User: Which surface of the target does this binder cover? The target is an NTF2 fold immunity protein domain-containing protein from Pseudomonas, possibly just one domain of it, and the design is an 80-residue minibinder.

Target sequence: MSPSERLQDFLLKMYEWEVGFHAEKRSDAYRADSEYRTNANEVARKRLVAIFSKSLSMKASVALGSARLDTLGAGQPPEYEQTILTDTEEQLDKATNIQAVRKKGLKQRYRYTVIVERDEPKIDEVSVWRASSEKWERRHAI

Starting binder: MSRSKKREVKKEGREELREYLEEVRKKGEDPDRQSIEFFLYSVLDPEEFERMKRKLRGYKDPLEYLEAALREMDRLLDSE

Computed backbone of the complex, before any changes:
Amino acid sequence: MSPSERLQDFLLKMYEWEVGFHAEKRSDAYRADSEYRTNANEVARKRLVAIFSKSLSMKASVALGSARLDTLGAGQPPEYEQTILTDTEEQLDKATNIQAVRKKGLKQRYRYTVIVERDEPKIDEVSVWRASSEKWERRHAI
Amino acid sequence: MSRSKKREVKKEGREELREYLEEVRKKGEDPDRQSIEFFLYSVLDPEEFERMKRKLRGYKDPLEYLEAALREMDRLLDSE
Repeated sequence: MSPSERLQDFLLKMYEWEVGFHAEKRSDAYRADSEYRTNANEVARKRLVAIFSKSLSMKASVALGSARLDTLGAGQPPEYEQTILTDTEEQLDKATNIQAVRKKGLKQRYRYTVIVERDEPKIDEVSVWRASSEKWERRHAI
Repeated sequence: MSRSKKREVKKEGREELREYLEEVRKKGEDPDRQSIEFFLYSVLDPEEFERMKRKLRGYKDPLEYLEAALREMDRLLDSE
């Protein structure tokens, strides 16, 4: 599996999670029943942990994962509907940087850093383009 | 970055927030609070962003958060 294929798979799985849980939060059962809601949240959290476990490095799972696990943020349009900019792929010493842009909603430009960990490509960092400073800034949440 | 370039970035950011609010209202869906916060981070300088965070911290509903963010961007730009 290439770094680009890892990123594509991660974005797809996050997109599916985001769309699915957004719809769940708007269901009648979720809105009406607190016990259902608690259980649905726990299922959603476990699915997100599974995505992170497969796609993120150990460092990134710890450093980036906690915010979304706390909030279970899943708005519209989906953040993870992104276009990977394949012509931005840059091989560095022990990592590959790949840029992507959010397709709908608020414009965001991301740079994903993919490393090899235990013979698998893993996302290790994500940065966003900060227009106010014209610099890439490391994001502390995914 | 010059003062006029920074203002231009903020004006464009305000317009993007307005368009986003119109889209989510039209579809009757909730915006993504985390992406709004990161967007504000990207268009505001550090001091402006910290002030914005303080002004917005009481808004738990994502749509109300977006509405408040747009109002505060308007106030920020009007004061310049």

Expert: The binder lies across the target loops around Gln76, Leu106 and Ser132, and over the neighbouring strands that carry Arg130 and Glu137. It uses mainly its first two helices and the loop between them. All structures and changes in binding here are computational predictions, with no measurement to confirm them. Each candidate is a mutant of the best binder so far, the parent, and is compared with it.

User: The first candidate is Asp30Glu. This loop aspartate forms a salt bridge with target Arg26 and a backbone hydrogen bond with target Gln76. What does lengthening it do?

Expert: Predicted binding is essentially unchanged, so the parent stays. Glu30 keeps the backbone bond but loses the salt bridge, which suggests that this charge pair contributes little.

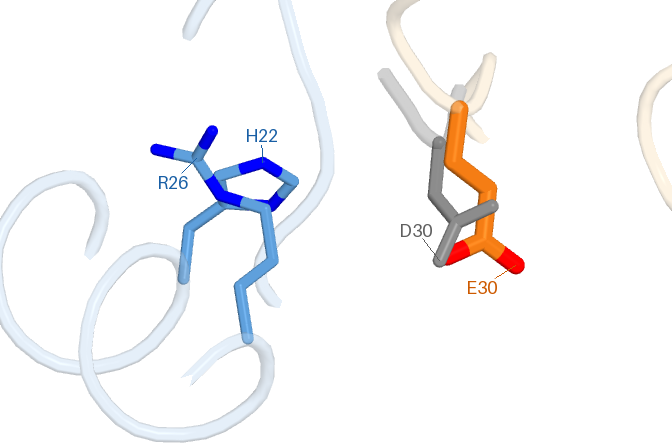
Asp30Glu near target His22 and Arg26, with the old side chain gray, the new one orange and target residues blue. Each close-up shows one of several predicted models, with close polar atoms joined by dashes; a bond that most other predictions lack is treated as absent in the text.

User: What about Leu66Met, in helix 4, where the leucine has no lasting contact with the target?

Expert: It scores level with the parent and is not kept. Methionine makes no lasting contact either, and a similar hydrophobic residue away from the interface probably changes little.

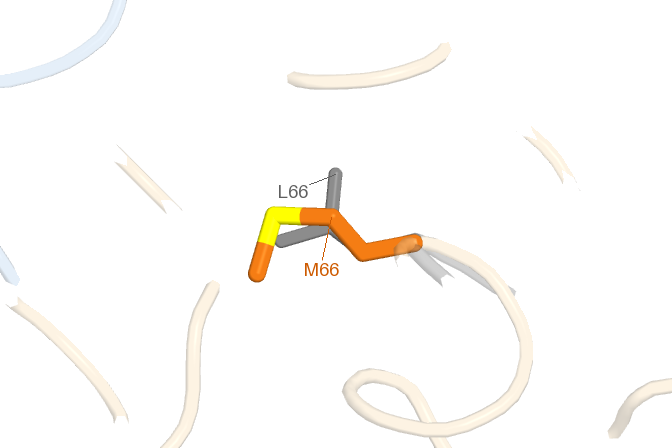
Leu66Met, with no target residue near enough to show.

User: Leu17, in binder helix 1, rests against target Leu106. How does Leu17Lys fare?

Expert: Predicted binding is much weaker. The candidate cannot be placed reliably on the target, so its contacts are unknown. A likely cause is the cost of putting a charge where hydrophobic side chains meet.

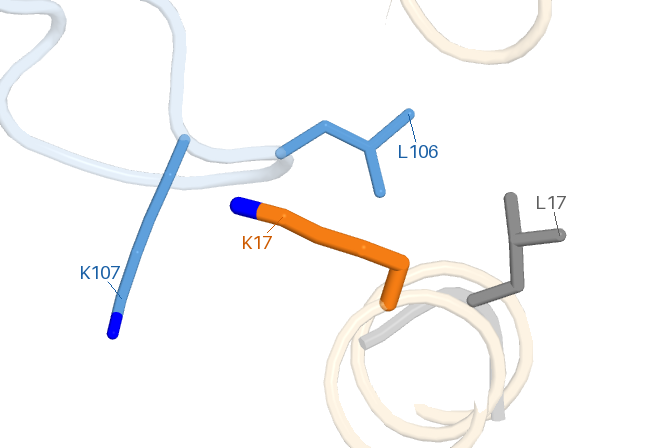
Leu17Lys overlaid on the parent's pose, beside target Leu106 and Lys107.

User: Next is Tyr41Trp, in helix 2. The tyrosine lies against target Arg130 and Glu137, and hydrogen-bonds to Arg130 through both side chain and backbone.

Expert: This candidate scores far above the parent and replaces it. Trp41 gives up the side-chain hydrogen bond but keeps the other contacts, while binder Phe38 gains packing against target Gln108 and Val128. The broader ring plausibly covers the long arginine and glutamate side chains better and helps seat the helix.

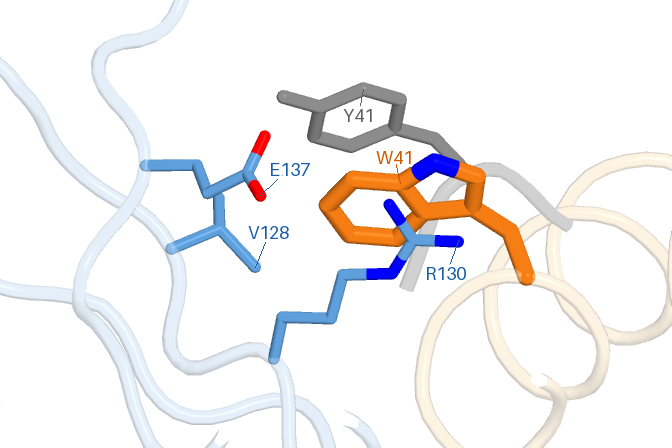
Tyr41Trp with target Val128, Arg130 and Glu137.

User: And Asp45Pro? That aspartate, in the loop after helix 2, only grazes target Arg130 and Ser132.

Expert: Predicted binding is stronger, and the mutation is carried forward. Proline touches those residues just as lightly, but binder Trp41 now also reaches target Val128. Since proline restricts the backbone, it may steady the loop in a useful shape.

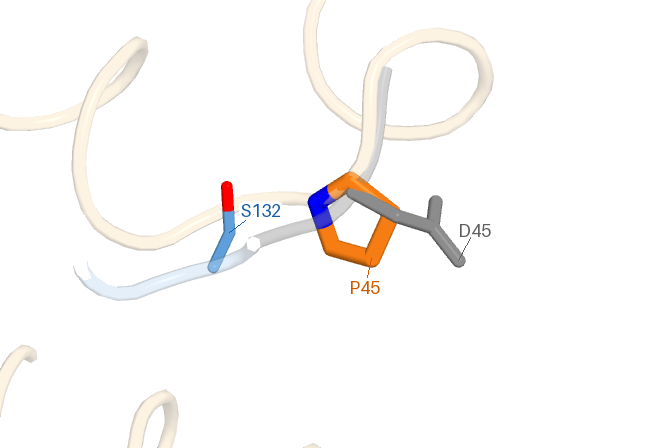
Asp45Pro beside target Ser132.

User: Binder Trp41 now covers target Val128, Arg130 and Glu137. What happens with Trp41Ser?

Expert: The candidate scores far below the parent, and no dependable bound arrangement emerges. Serine is presumably too small to replace the packing surface of the indole ring.

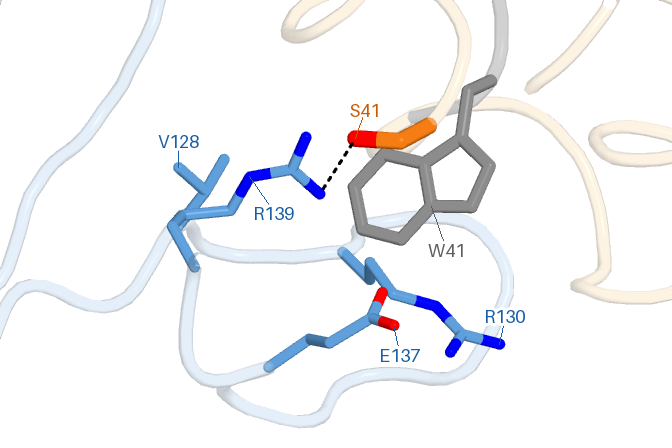
Trp41Ser with target Val128, Arg130, Glu137 and Arg139.

User: Glu29, in the loop between the binder's first two helices, just brushes target Gln76. What does Glu29Trp do?

Expert: It makes predicted binding stronger, giving a new parent. Trp29 lies against target Gln76 and Pro77, and binder Asp30 picks up hydrogen bonds to target His22 and Gln76. Binder Glu16 loses its packing with target Lys107, and binder Ser35 its hydrogen bond to target Arg102. The large ring probably holds the two loops together well enough to outweigh those losses.

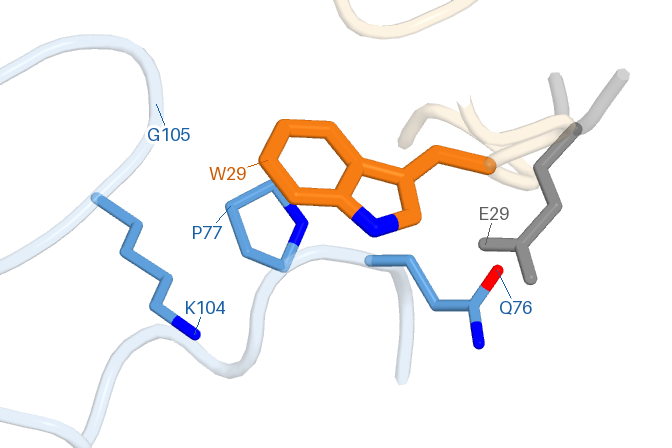
Glu29Trp with target Gln76, Pro77, Lys104 and Gly105.

User: How about Trp41Phe, which changes the ring lying over target Val128, Arg130 and Glu137?

Expert: Predicted binding is weaker, so tryptophan stays. Phe41 retains the contacts with Arg130 and Glu137 but misses Val128. The smaller ring seems to cover too little, even though binder Ser35 regains its bond to target Arg102.

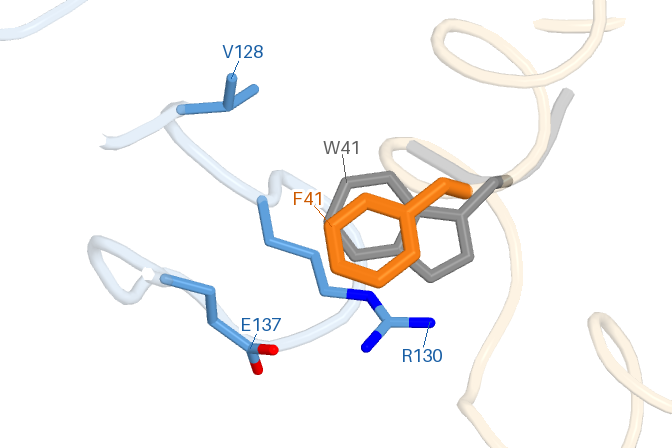
Trp41Phe against target Val128, Arg130 and Glu137.

User: Gln34, in binder helix 2, makes only glancing contact with target Thr71. What comes of Gln34Arg?

Expert: The two designs score about the same, and the parent is retained. Arginine also merely skims Thr71, apparently finding no partner for its charge.

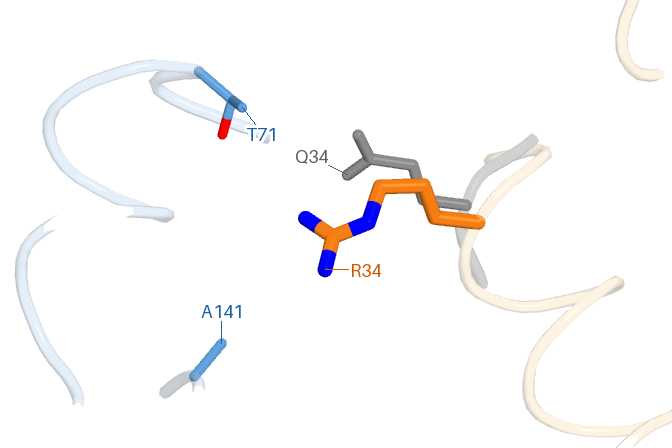
Gln34Arg near target Thr71 and Ala141.

User: Asp32Ser changes a loop residue that lightly touches target Gly75. What is the result?

Expert: There is no clear shift in predicted binding, and the mutation is dropped. Ser32 has no persistent target contact, although binder Lys5 gains one with target Glu134. The aspartate appears to matter little in this parent.

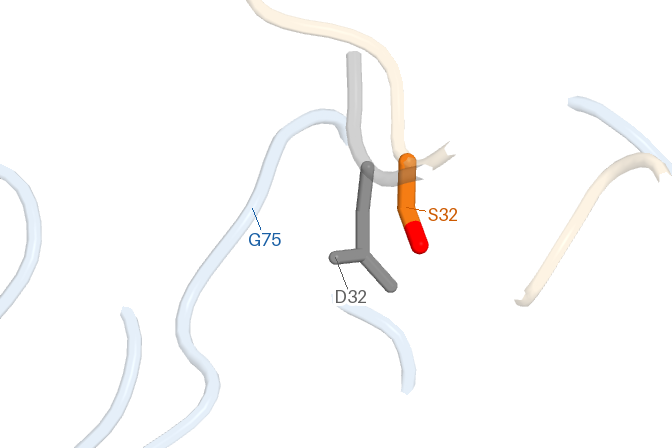
Asp32Ser near target Gly75.

User: At the binder's N-terminus, Met1 sits against target Ser132, Ser133 and Glu134. How does Met1Leu compare?

Expert: It scores on a par with the parent, which stays. Leucine meets the same residues, so it seems an adequate stand-in of similar size.

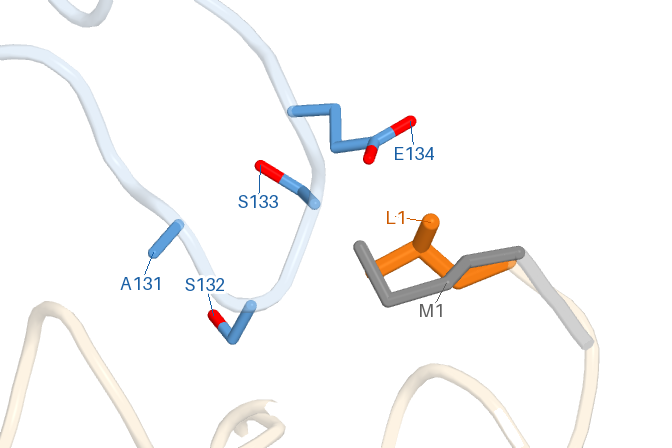
Met1Leu with target Ala131, Ser132, Ser133 and Glu134.

User: And Met1Trp, replacing the same methionine on that stretch of the target?

Expert: This one scores below the parent. Trp1 hydrogen-bonds to the backbone of target Ser132 and contacts Ser132 and Glu134, but no longer Ser133. A bulky, rigid ring may follow this surface less well than methionine or leucine, despite the added bond.

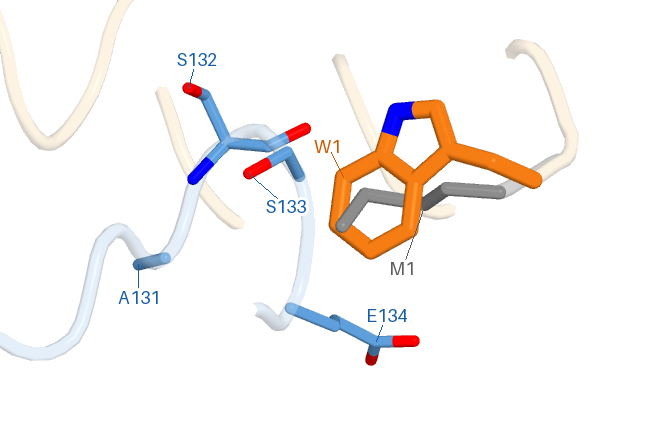
Met1Trp beside target Ala131, Ser132, Ser133 and Glu134.

User: What does Trp29Asp do, given that the tryptophan rests on target Gln76 and Pro77?

Expert: It leaves predicted binding weaker. Asp29 scarcely reaches Pro77, and binder Asp30 loses a backbone hydrogen bond to Gln76. Like the original glutamate, this acid probably offers too little surface to lie along the target loop.

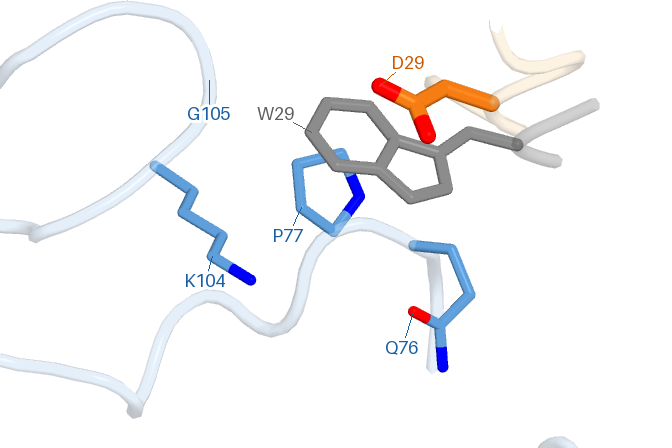
Trp29Asp with target Gln76, Pro77, Lys104 and Gly105.

User: Ile36, in binder helix 2, contacts target Leu106. What about Ile36Leu?

Expert: The candidate scores below the parent. Leu36 only grazes Leu106. The two side chains are the same size but branch differently, so shape is the likely issue.

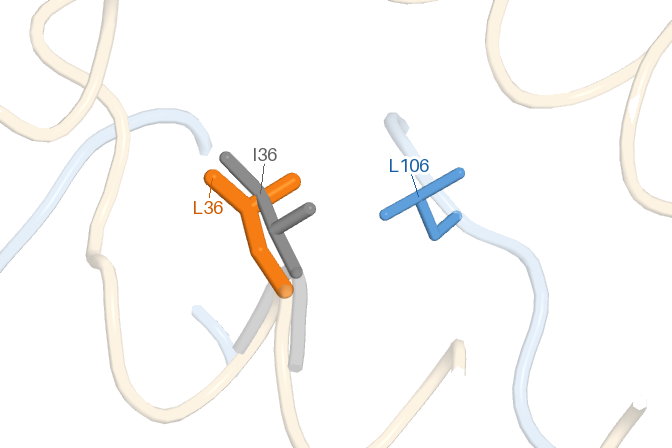
Ile36Leu beside target Leu106.

User: Trp41Leu puts an aliphatic side chain where the indole meets target Val128, Arg130 and Glu137. How does it do?

Expert: Predicted binding is far weaker. Leu41 still meets Arg130 and Glu137, but not Val128. Some contacts appear elsewhere, yet binder Phe38 comes away from target Gln108 and Val128, and binder Ser42 loses a backbone hydrogen bond to target Ser132. Hydrophobicity alone seems insufficient to seat helix 2.

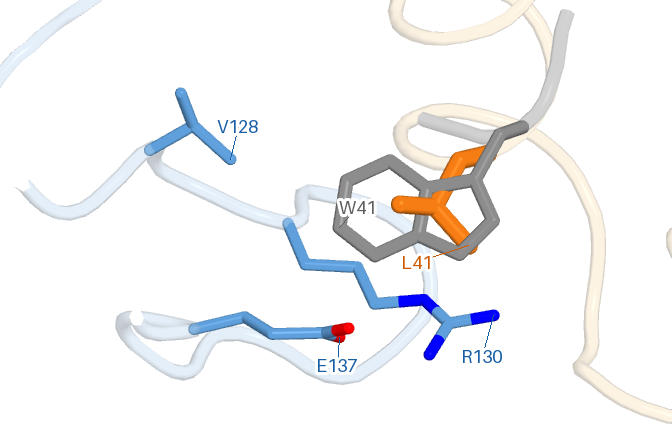
Trp41Leu with target Val128, Arg130 and Glu137.

User: And Trp41His, with an imidazole in place of the indole on that same patch?

Expert: It scores far below the parent. His41 keeps the backbone bond and packing with target Arg130, but loses target Val128 and Glu137. Its smaller, more polar ring probably cannot span the patch.

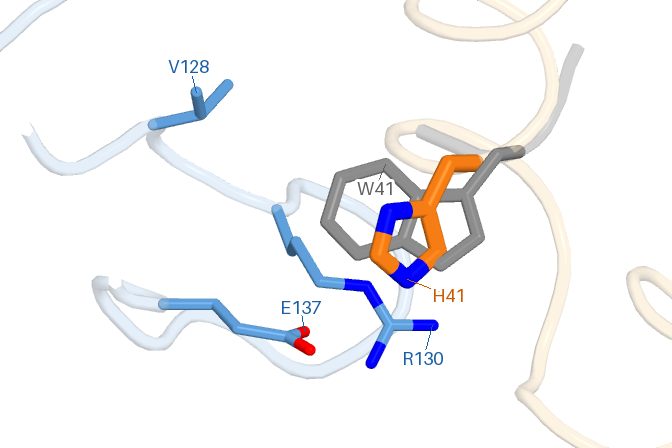
Trp41His near target Val128, Arg130 and Glu137.

User: Binder Pro31 is a loop residue in marginal contact with target Gln76. What follows from Pro31Ile?

Expert: Predicted binding is stronger, and this candidate becomes the parent. Ile31 itself still hardly touches Gln76, but binder Trp29 gains packing with target Gly105, and binder Asp30 with target Gln76. In exchange, binder Tyr20 loses its contacts with target Gln76 and Pro77, and binder Ile36 leaves target Leu106. Removing proline may let the loop settle differently, though these mixed changes do not fully explain the gain.

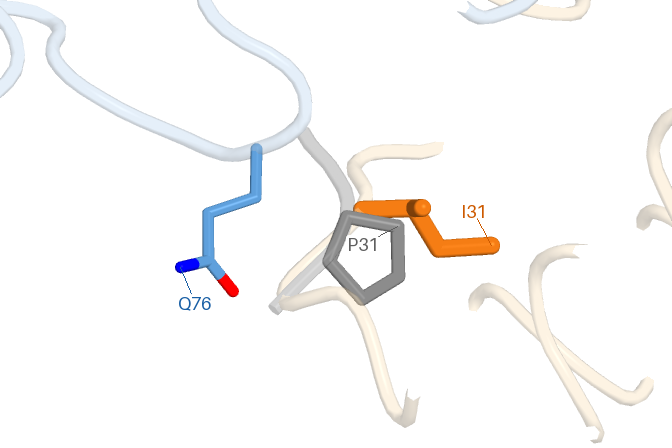
Pro31Ile beside target Gln76.

User: Binder Trp29 now lies against target Gln76, Pro77, Lys104 and Gly105. What happens with Trp29Gln?

Expert: The result is much weaker predicted binding. Gln29 only brushes Pro77, and binder Asp30 loses its backbone hydrogen bonds and packing with Gln76. This suggests that the indole both bridges two target loops and keeps its neighbour in position.

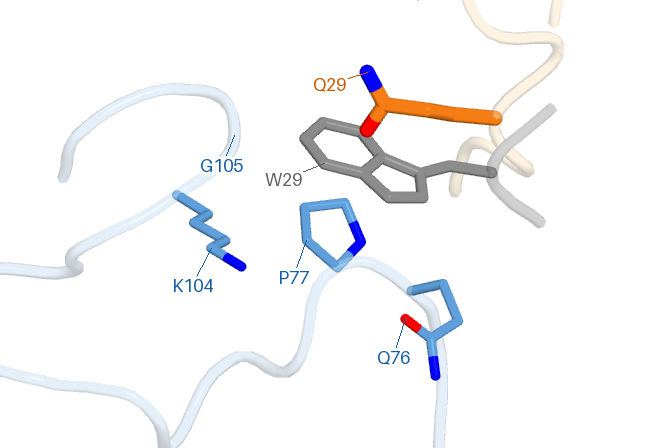
Trp29Gln with target Gln76, Pro77, Lys104 and Gly105.

User: And Trp29Gly, which takes the side chain away from those same target residues?

Expert: That candidate scores far below the parent. Gly29 makes no stable target contact, and binder Asp30 again loses its backbone bonds to target Gln76, although binder Ile36 returns to target Leu106. Loss of the ring is the likely cause, perhaps compounded by a more flexible loop.

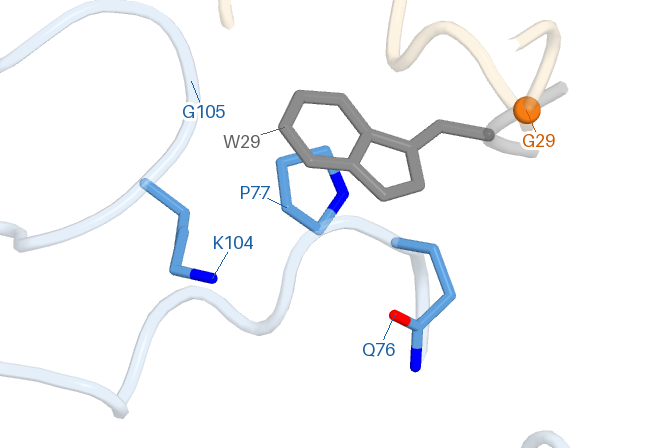
Trp29Gly near target Gln76, Pro77, Lys104 and Gly105.

User: Which design comes out best overall?

Expert: The one carrying Glu29Trp/Pro31Ile/Tyr41Trp/Asp45Pro. Its predicted binding is far stronger than that of the starting design, and its interface is modelled with confidence.

Final binder: MSRSKKREVKKEGREELREYLEEVRKKGWDIDRQSIEFFLWSVLPPEEFERMKRKLRGYKDPLEYLEAALREMDRLLDSE

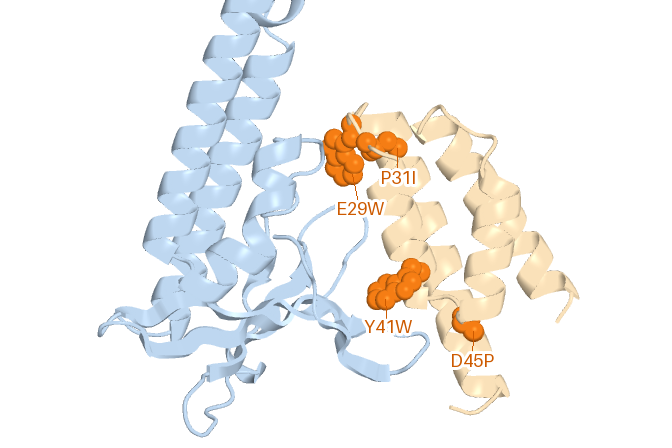
The whole final complex, with the target pale blue, the binder pale orange and side chains that differ from the start as orange spheres.

User: So what does this target want from a binder?

Expert: The predictions favor two broad aromatic anchors. Tryptophan at binder position 41 spans target Val128, Arg130 and Glu137. Phenylalanine does worse there, and leucine, histidine and serine much worse, as does tyrosine in the starting design. Tryptophan at binder position 29 bridges target Gln76 and Pro77 to Lys104 and Gly105, and outperforms the acids, glutamine and glycine.

Between the anchors, target Leu106 is met by binder Glu16, Tyr20 and Phe39, a mostly nonpolar setting. Backbone hydrogen bonds tie binder Asp30 to target Gln76, and binder Trp41, Ser42 and Leu44 to the target stretch from Arg130 to Ser132. In the binder's loops, the predictions prefer isoleucine at 31 and proline at 45, probably for their effect on backbone shape.

Besides shrinking either anchor, the changes to avoid in the binder are lysine at 17, leucine at 36 and tryptophan at 1, where methionine or leucine serves. The mutations tried at binder positions 30, 32, 34 and 66 make little predicted difference.